The target was a response regulator transcription factor from Tenacibaculum, possibly a single domain of it.

Target sequence: MNDSIEAPIKVEEIVFRKENEERYKSLTCKEKEVFELVIKGNSTKQISEMLFIASNTVSTHRKRIKEKLELFSSSDWFKYAIAFEIPVF

Starting nanobody, numbered sequentially along the chain: DVQLVESGGGLVQPGGSLRLSCAASESVFSGNVMAWYRQGPGEQRELVAVIPPGGSPYYADSVKGRFTISRDNAKNMVYLLMSNLRPEDTAVYYCNRFASDPWGQGTQVTVSS

Co-folded model of the target and the binder:
Amino acid sequence: MNDSIEAPIKVEEIVFRKENEERYKSLTCKEKEVFELVIKGNSTKQISEMLFIASNTVSTHRKRIKEKLELFSSSDWFKYAIAFEIPVF
Amino acid sequence: DVQLVESGGGLVQPGGSLRLSCAASESVFSGNVMAWYRQGPGEQRELVAVIPPGGSPYYADSVKGRFTISRDNAKNMVYLLMSNLRPEDTAVYYCNRFASDPWGQGTQVTVSS
Repeated sequence: MNDSIEAPIKVEEIVFRKENEERYKSLTCKEKEVFELVIKGNSTKQISEMLFIASNTVSTHRKRIKEKLELFSSSDWFKYAIAFEIPVF
Repeated sequence: DVQLVESGGGLVQPGGSLRLSCAASESVFSGNVMAWYRQGPGEQRELVAVIPPGGSPYYADSVKGRFTISRDNAKNMVYLLMSNLRPEDTAVYYCNRFASDPWGQGTQVTVSS
């Protein structure tokens, strides 16, 4: 398990995860699949091909993710990625 | 309008070094978390390193201690200094704002004797 990115300060990540766990859990299974592929660096077109859905459907999922998690910046995306997904690489 | 250009790739022997560069538009770069990704032959794309505007970088375990990500905020540039390269580092390397479309064409790194 040596391929994951590890965060340097874990207390802040633990607090963020605890404070935002319910919001993260509000993602549907499809939204979570899209979220995971986005943070791994896949384009909307690549996600469309990998999940066998239309590109506009992927865009809709990305919009819903942004709304549910209140993602306004790349920093917001990164905070959720660190707290919930990067350690499972 | 070109938003991202990766460069600096090439053929290098195991144990060698390369420095990758990423020229980004201001809209992509300014105030954003920037990242390097890579995709090896037959592999899924993976996150390699991340650098927030505040400068505390994060690295994949597979490259920790060998790669250094940095940014030049005045020039809208991101760099990846790769040292002690191994054949498994062979990939196309991509730079982008974290979790964002669109993508550049990437730069090929090949580590082979």

All structures and binding outcomes here were computer predictions rather than measurements.

## Mutant 1

Consider F to Q at position 98, A to Y at 99 and D to K at 101, all in CDR3. Predicted affinity fell sharply. The mutant could not be placed reliably on the target. Originally, F98 lay against target I39, W77, F78 and A81, while D101 formed a salt bridge with target R62. Losing a hydrophobic anchor and reversing a charge were both plausible causes.

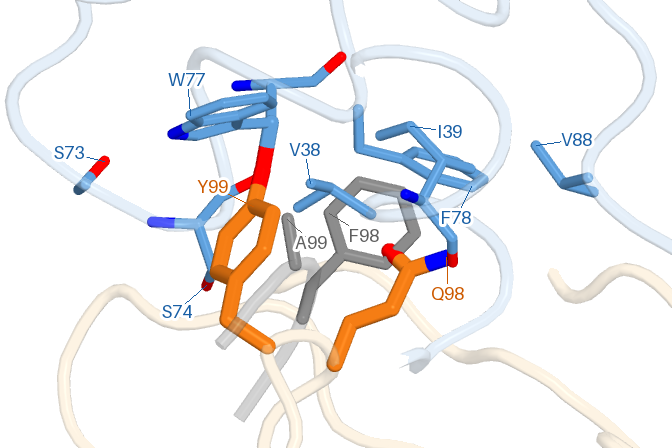
F to Q at 98 and A to Y at 99 near target I39, W77 and F78, with old side chains gray, new ones orange and target residues blue. Throughout, dashed lines are the polar contacts of just the one model drawn; the discussion ignores those that don't recur across predictions.

## Mutant 2

V to N at position 33 (CDR1), with V to Y at 50 and Y to F at 59 (CDR2), greatly reduced predicted binding. No dependable complex emerged. Both valines had rested against target F78, which may have tolerated a polar or bulky neighbor poorly.

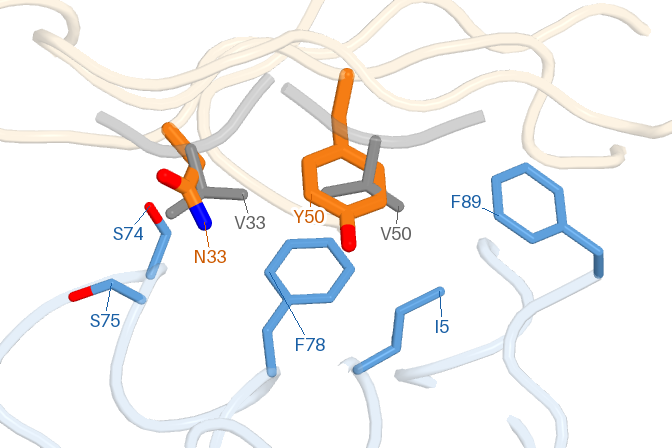
V to N at 33 and V to Y at 50 near target S74, S75 and F78.

## Mutant 3

P to D at position 52, Y to F at 58 and F to Y at 98, placed in the working design, shifted modelled binding unfavorably. Binder residue 58 lost target I82. Y98 hydrogen-bonded to the target's I39 backbone but lost A81, suggesting a poor trade for hydrophobic fit, though no mutation was tested alone.

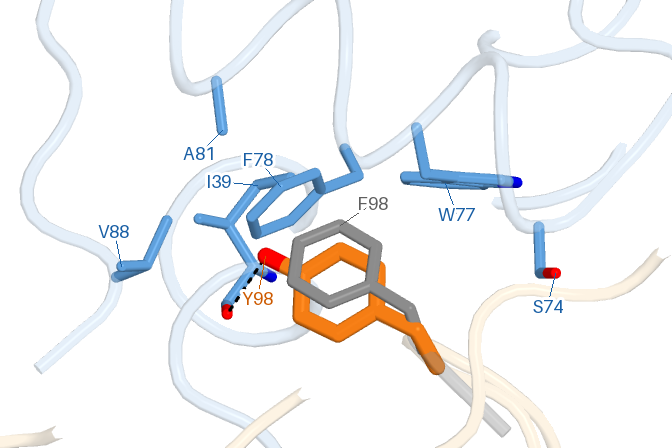
F to Y at 98 near target I39, W77, F78 and A81.

## Mutant 4

Per the model, F to L at position 98, S to N at 100 and D to S at 101 probably lowered affinity. The smaller L98 kept target I39 and F78 but no longer reached W77 or A81. S101 gave up the aspartate's bonds to target T44 and R62. Either loss could have mattered.

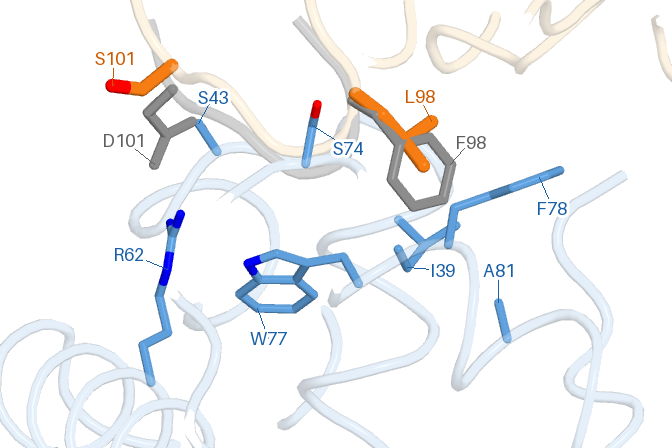
F to L at 98 and D to S at 101 near target I39, R62 and W77.

## Mutant 5

G to E at position 31, N to Q at 32 and Y to R at 58 yielded a tighter predicted binder. E31's backbone bonded to target S75, and Q32 added a hydrogen bond to the target's S74 backbone. R58 left target F78 but kept I82, reached F89 and formed a salt bridge with E13, a pairing suited to its long, positively tipped side chain. Credit could not be divided, and all three mutations entered the working design.

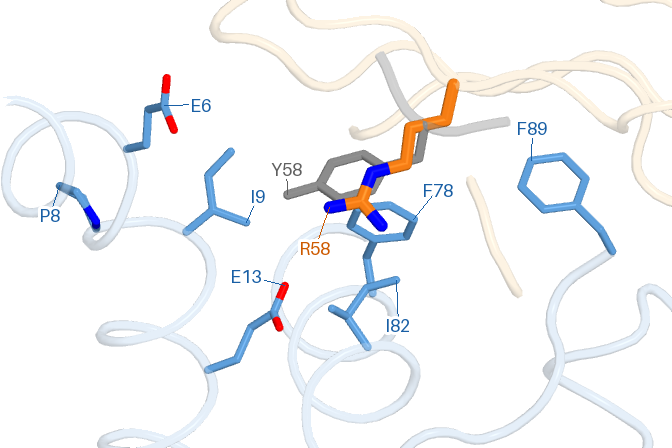
Y to R at 58 near target E13, I82 and F89.

## Mutant 6

Consider E to S at position 31, P to G at 53 and R to L at 58. Predicted affinity was neither raised nor lowered. The bonds to target S75 and E13 disappeared, while L58 lay against target F78 and F89. Hydrophobic contact may have compensated. The working design was retained.

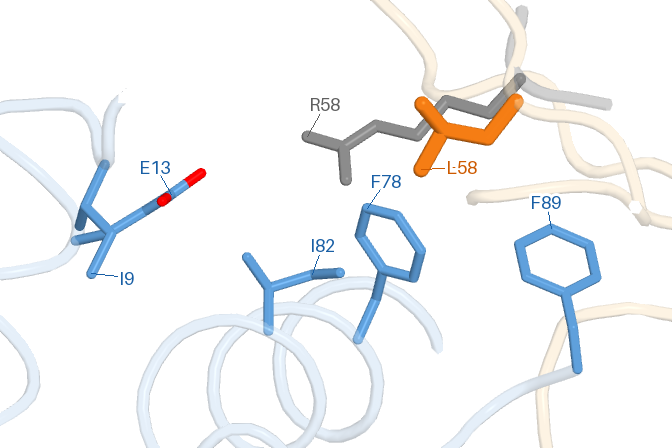
R to L at 58 near target E13, F78 and F89.

## Mutant 7

In this binder, V to A at position 33 did not appreciably alter predicted binding. Alanine lost contact with target F78 but kept the backbone hydrogen bond to S74, which needed no particular side chain. The working design kept valine.

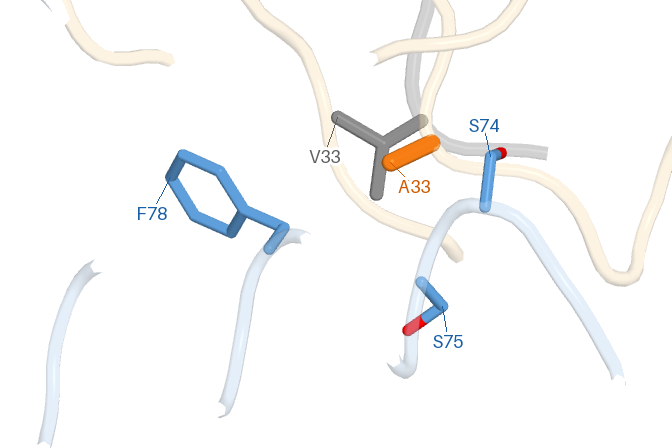
V to A at 33 near target S74, S75 and F78.

## Mutant 8

S to L at position 100, placed in the working design, shifted predicted binding unfavorably. Serine had only grazed target S74. Leucine settled against S74 and W77, but neighboring binder residue A99 lost target V38. The loop may have accommodated leucine poorly in this setting.

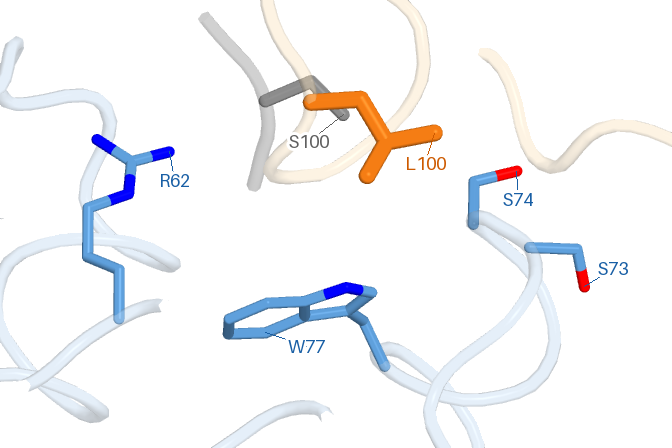
S to L at 100 near target S74 and W77.

## Mutant 9

Per the model, D to E at position 101 probably boosted affinity. Glutamate preserved the salt bridge with target R62, lay against that residue and hydrogen-bonded to target T44, which aspartate had ceased to do in the working design. The extra methylene apparently supplied useful reach. E101 was carried forward.

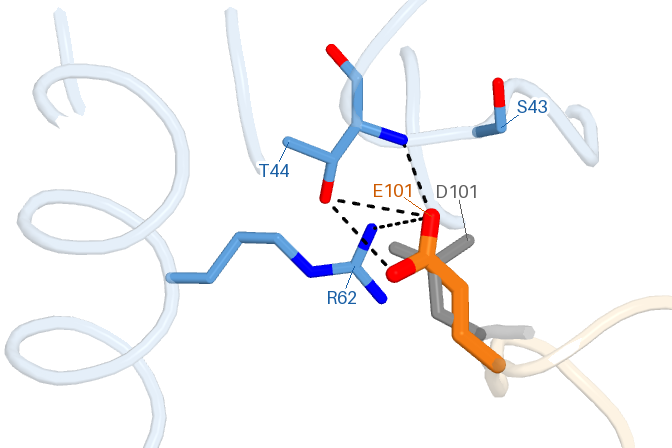
D to E at 101 near target T44 and R62.

## Mutant 10

P to I at position 53, Y to E at 59 and A to L at 99 yielded a looser predicted binder. L99 added target V38 and I39 to alanine's contact with W77, but CDR1 lost its backbone bonds from E31 and V33 to target S75 and S74. Bulk at 99 may have displaced the binder, although the other mutations could have contributed.

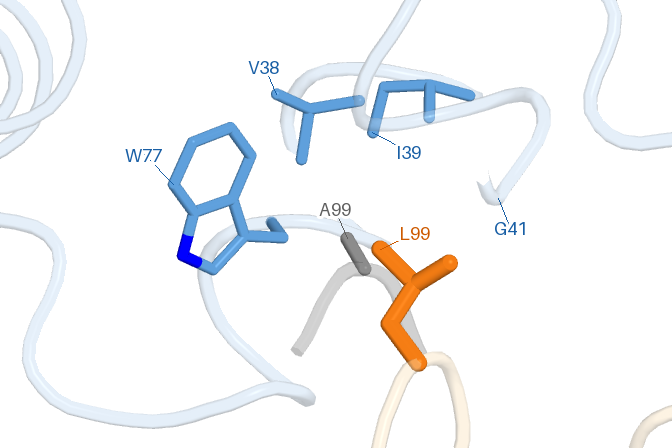
A to L at 99 near target V38, I39 and W77.

## Mutant 11

Consider V to A at position 33, P to A at 57 and A to G at 99. Predicted affinity was lowered. Glycine only brushed target W77, where alanine had rested, and binder E31 lost its bond to target S75. Position 57 made no lasting target contact, so any effect there was presumably indirect.

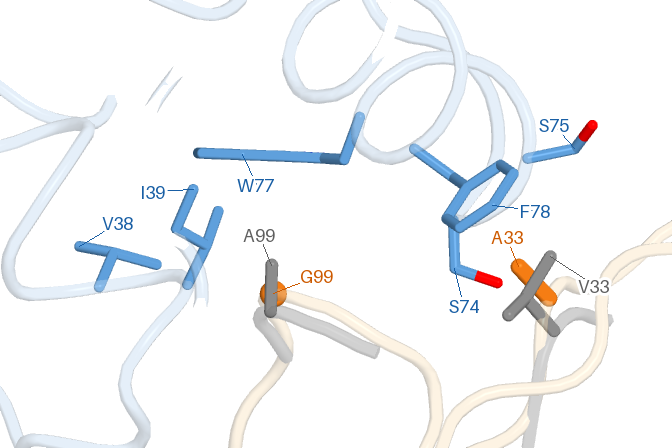
V to A at 33 and A to G at 99 near target S74, W77 and F78.

## Mutant 12

V to A at position 33, A to G at 99 and S to L at 100 together boosted predicted binding. L100 lay against target S74 and W77, taking over the tryptophan contact from position 99. Binder E31's backbone bond moved from target S75 to S73, and framework Y37 bonded to the target's I39 backbone.

Leucine alone had been unfavorable, as had the other two mutations alongside the change at 57. A reasonable inference was that glycine gave the loop the room or flexibility to seat leucine. This mutant became the working design.

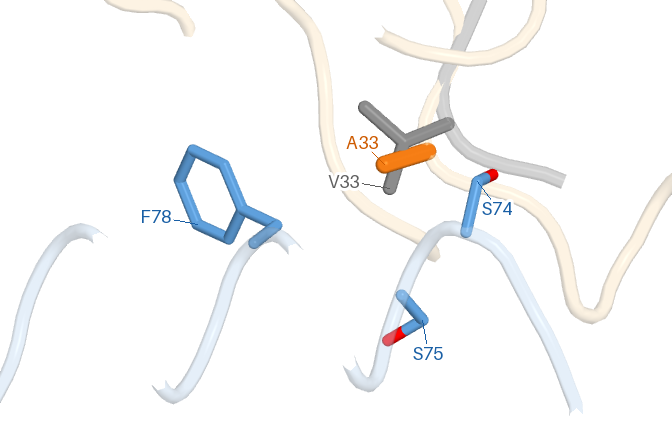
V to A at 33 near target S74, S75 and F78.

## Mutant 13

Q to H at position 32, placed in the working design, left predicted binding about where it was. Histidine reproduced glutamine's contact with target S73 and its hydrogen bonds to S74, so either polar side chain seemed adequate. Glutamine was kept.

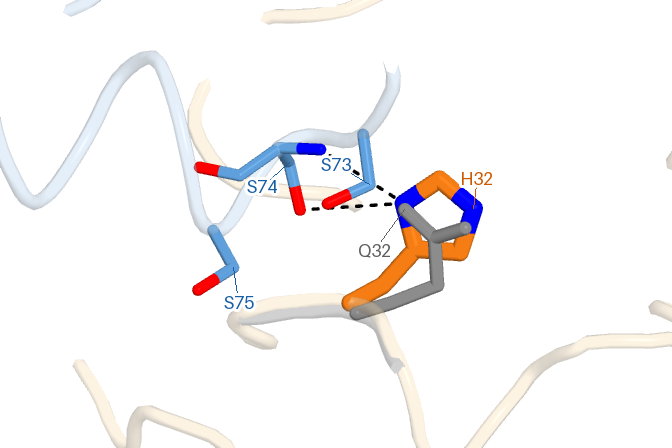
Q to H at 32 near target S73 and S74.

## Mutant 14

Per the model, E to Q at position 101 probably did not alter affinity. By now glutamate's only steady contact was with the target's T44 backbone, and glutamine merely skimmed T44 and R62. Charge therefore seemed dispensable in this setting, though glutamate was retained.

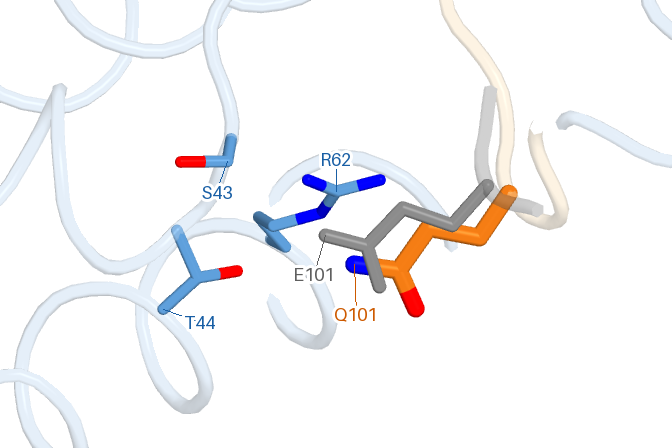
E to Q at 101 near target T44 and R62.

## Mutant 15

L to Y at position 100 yielded a much looser predicted binder. Tyrosine kept target S74 and W77 and added S73, while binder Y37 lost side-chain contact with target I39. These modest changes did not explain so large a drop, although the rigid ring may have fitted poorly.

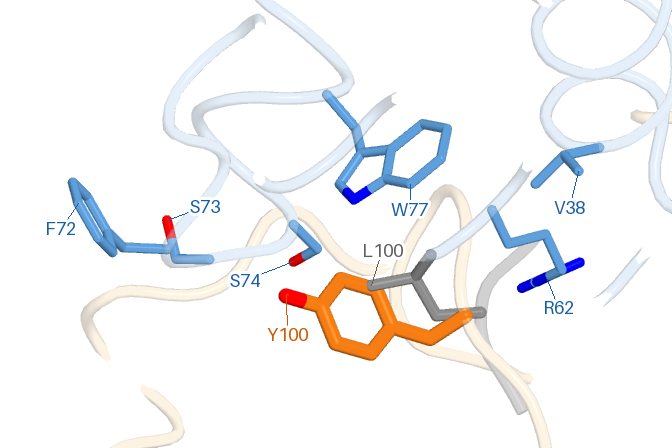
L to Y at 100 near target S73, S74 and W77.

## Mutant 16

Consider Q to N at position 32, A to D at 33 and L to Q at 100. Predicted affinity fell. D33 and Q100 gained hydrogen bonds to target S75 and W77 respectively, but binder F98 lost target A81. Burying polar groups beside the target's aromatic rings may have cost more than the new bonds repaid.

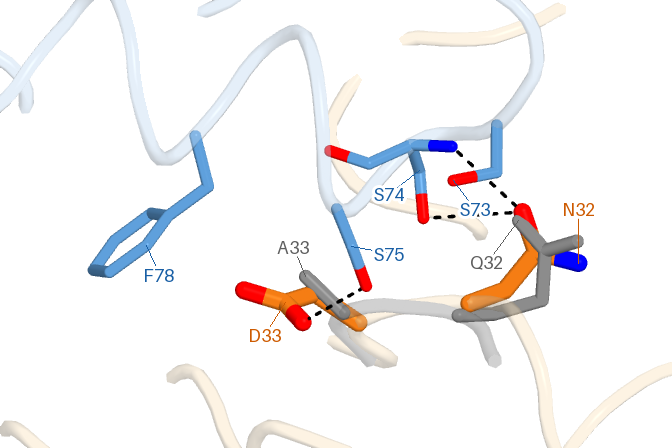
A to D at 33 and Q to N at 32 near target S74, S75 and F78.

## Mutant 17

In this binder, G to S at position 99 greatly reduced predicted binding. Serine pressed against target V38 and I39, which glycine had only approached, and bonded to the V38 backbone. Meanwhile, binder E31, A33 and Y37 lost contacts with target S73, S74 and I39 respectively. With leucine at 100, even a small side chain at 99 apparently disturbed the fit.

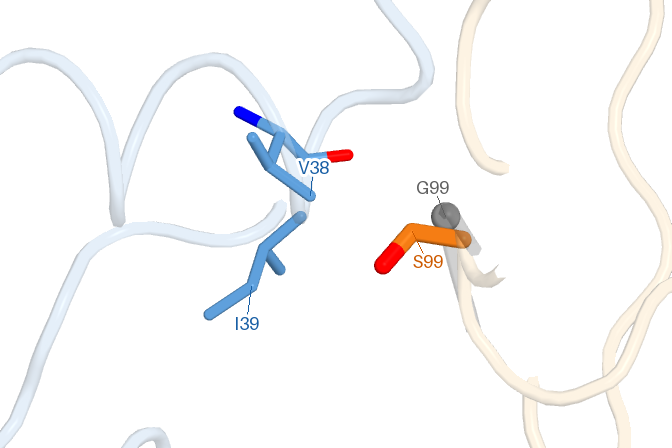
G to S at 99 near target V38 and I39.

## What the predictions favored

Mutant 12 was the best design overall, with a confidently modelled interface and far better predicted binding than the starting nanobody.

Final sequence: DVQLVESGGGLVQPGGSLRLSCAASESVFSEQAMAWYRQGPGEQRELVAVIPPGGSPRYADSVKGRFTISRDNAKNMVYLLMSNLRPEDTAVYYCNRFGLEPWGQGTQVTVSS

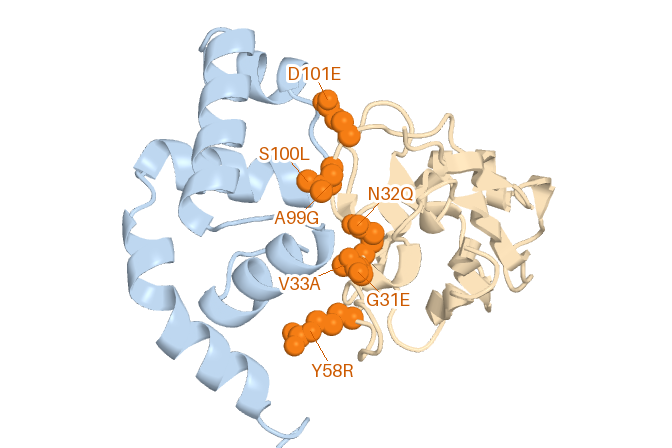
The final complex, with the target pale blue, the binder pale orange and side chains differing from the start shown as orange spheres.

The predictions favored a hydrophobic center, with binder F98 against target I39, W77, F78 and A81, and L100 against W77, provided glycine preceded it. Small nonpolar residues at binder positions 33 and 50 suited target F78. Around this center, glutamine or histidine at 32 and the CDR1 backbone bonded to target S73 and S74, while framework Y37 and R45 held the target backbone at I39 and G41. Binder position 58 accepted arginine, which reached target E13 and F89, or leucine in one combination. Position 101, near target T44 and R62, favored glutamate over aspartate, with glutamine comparable in the final setting.

The predictions argued against serine at 99 beside L100, against tyrosine at 100 and, less certainly because other mutations were present, against replacing F98 or putting polar residues at 33. Added contacts often accompanied weaker predicted binding, particularly when contacts elsewhere were lost.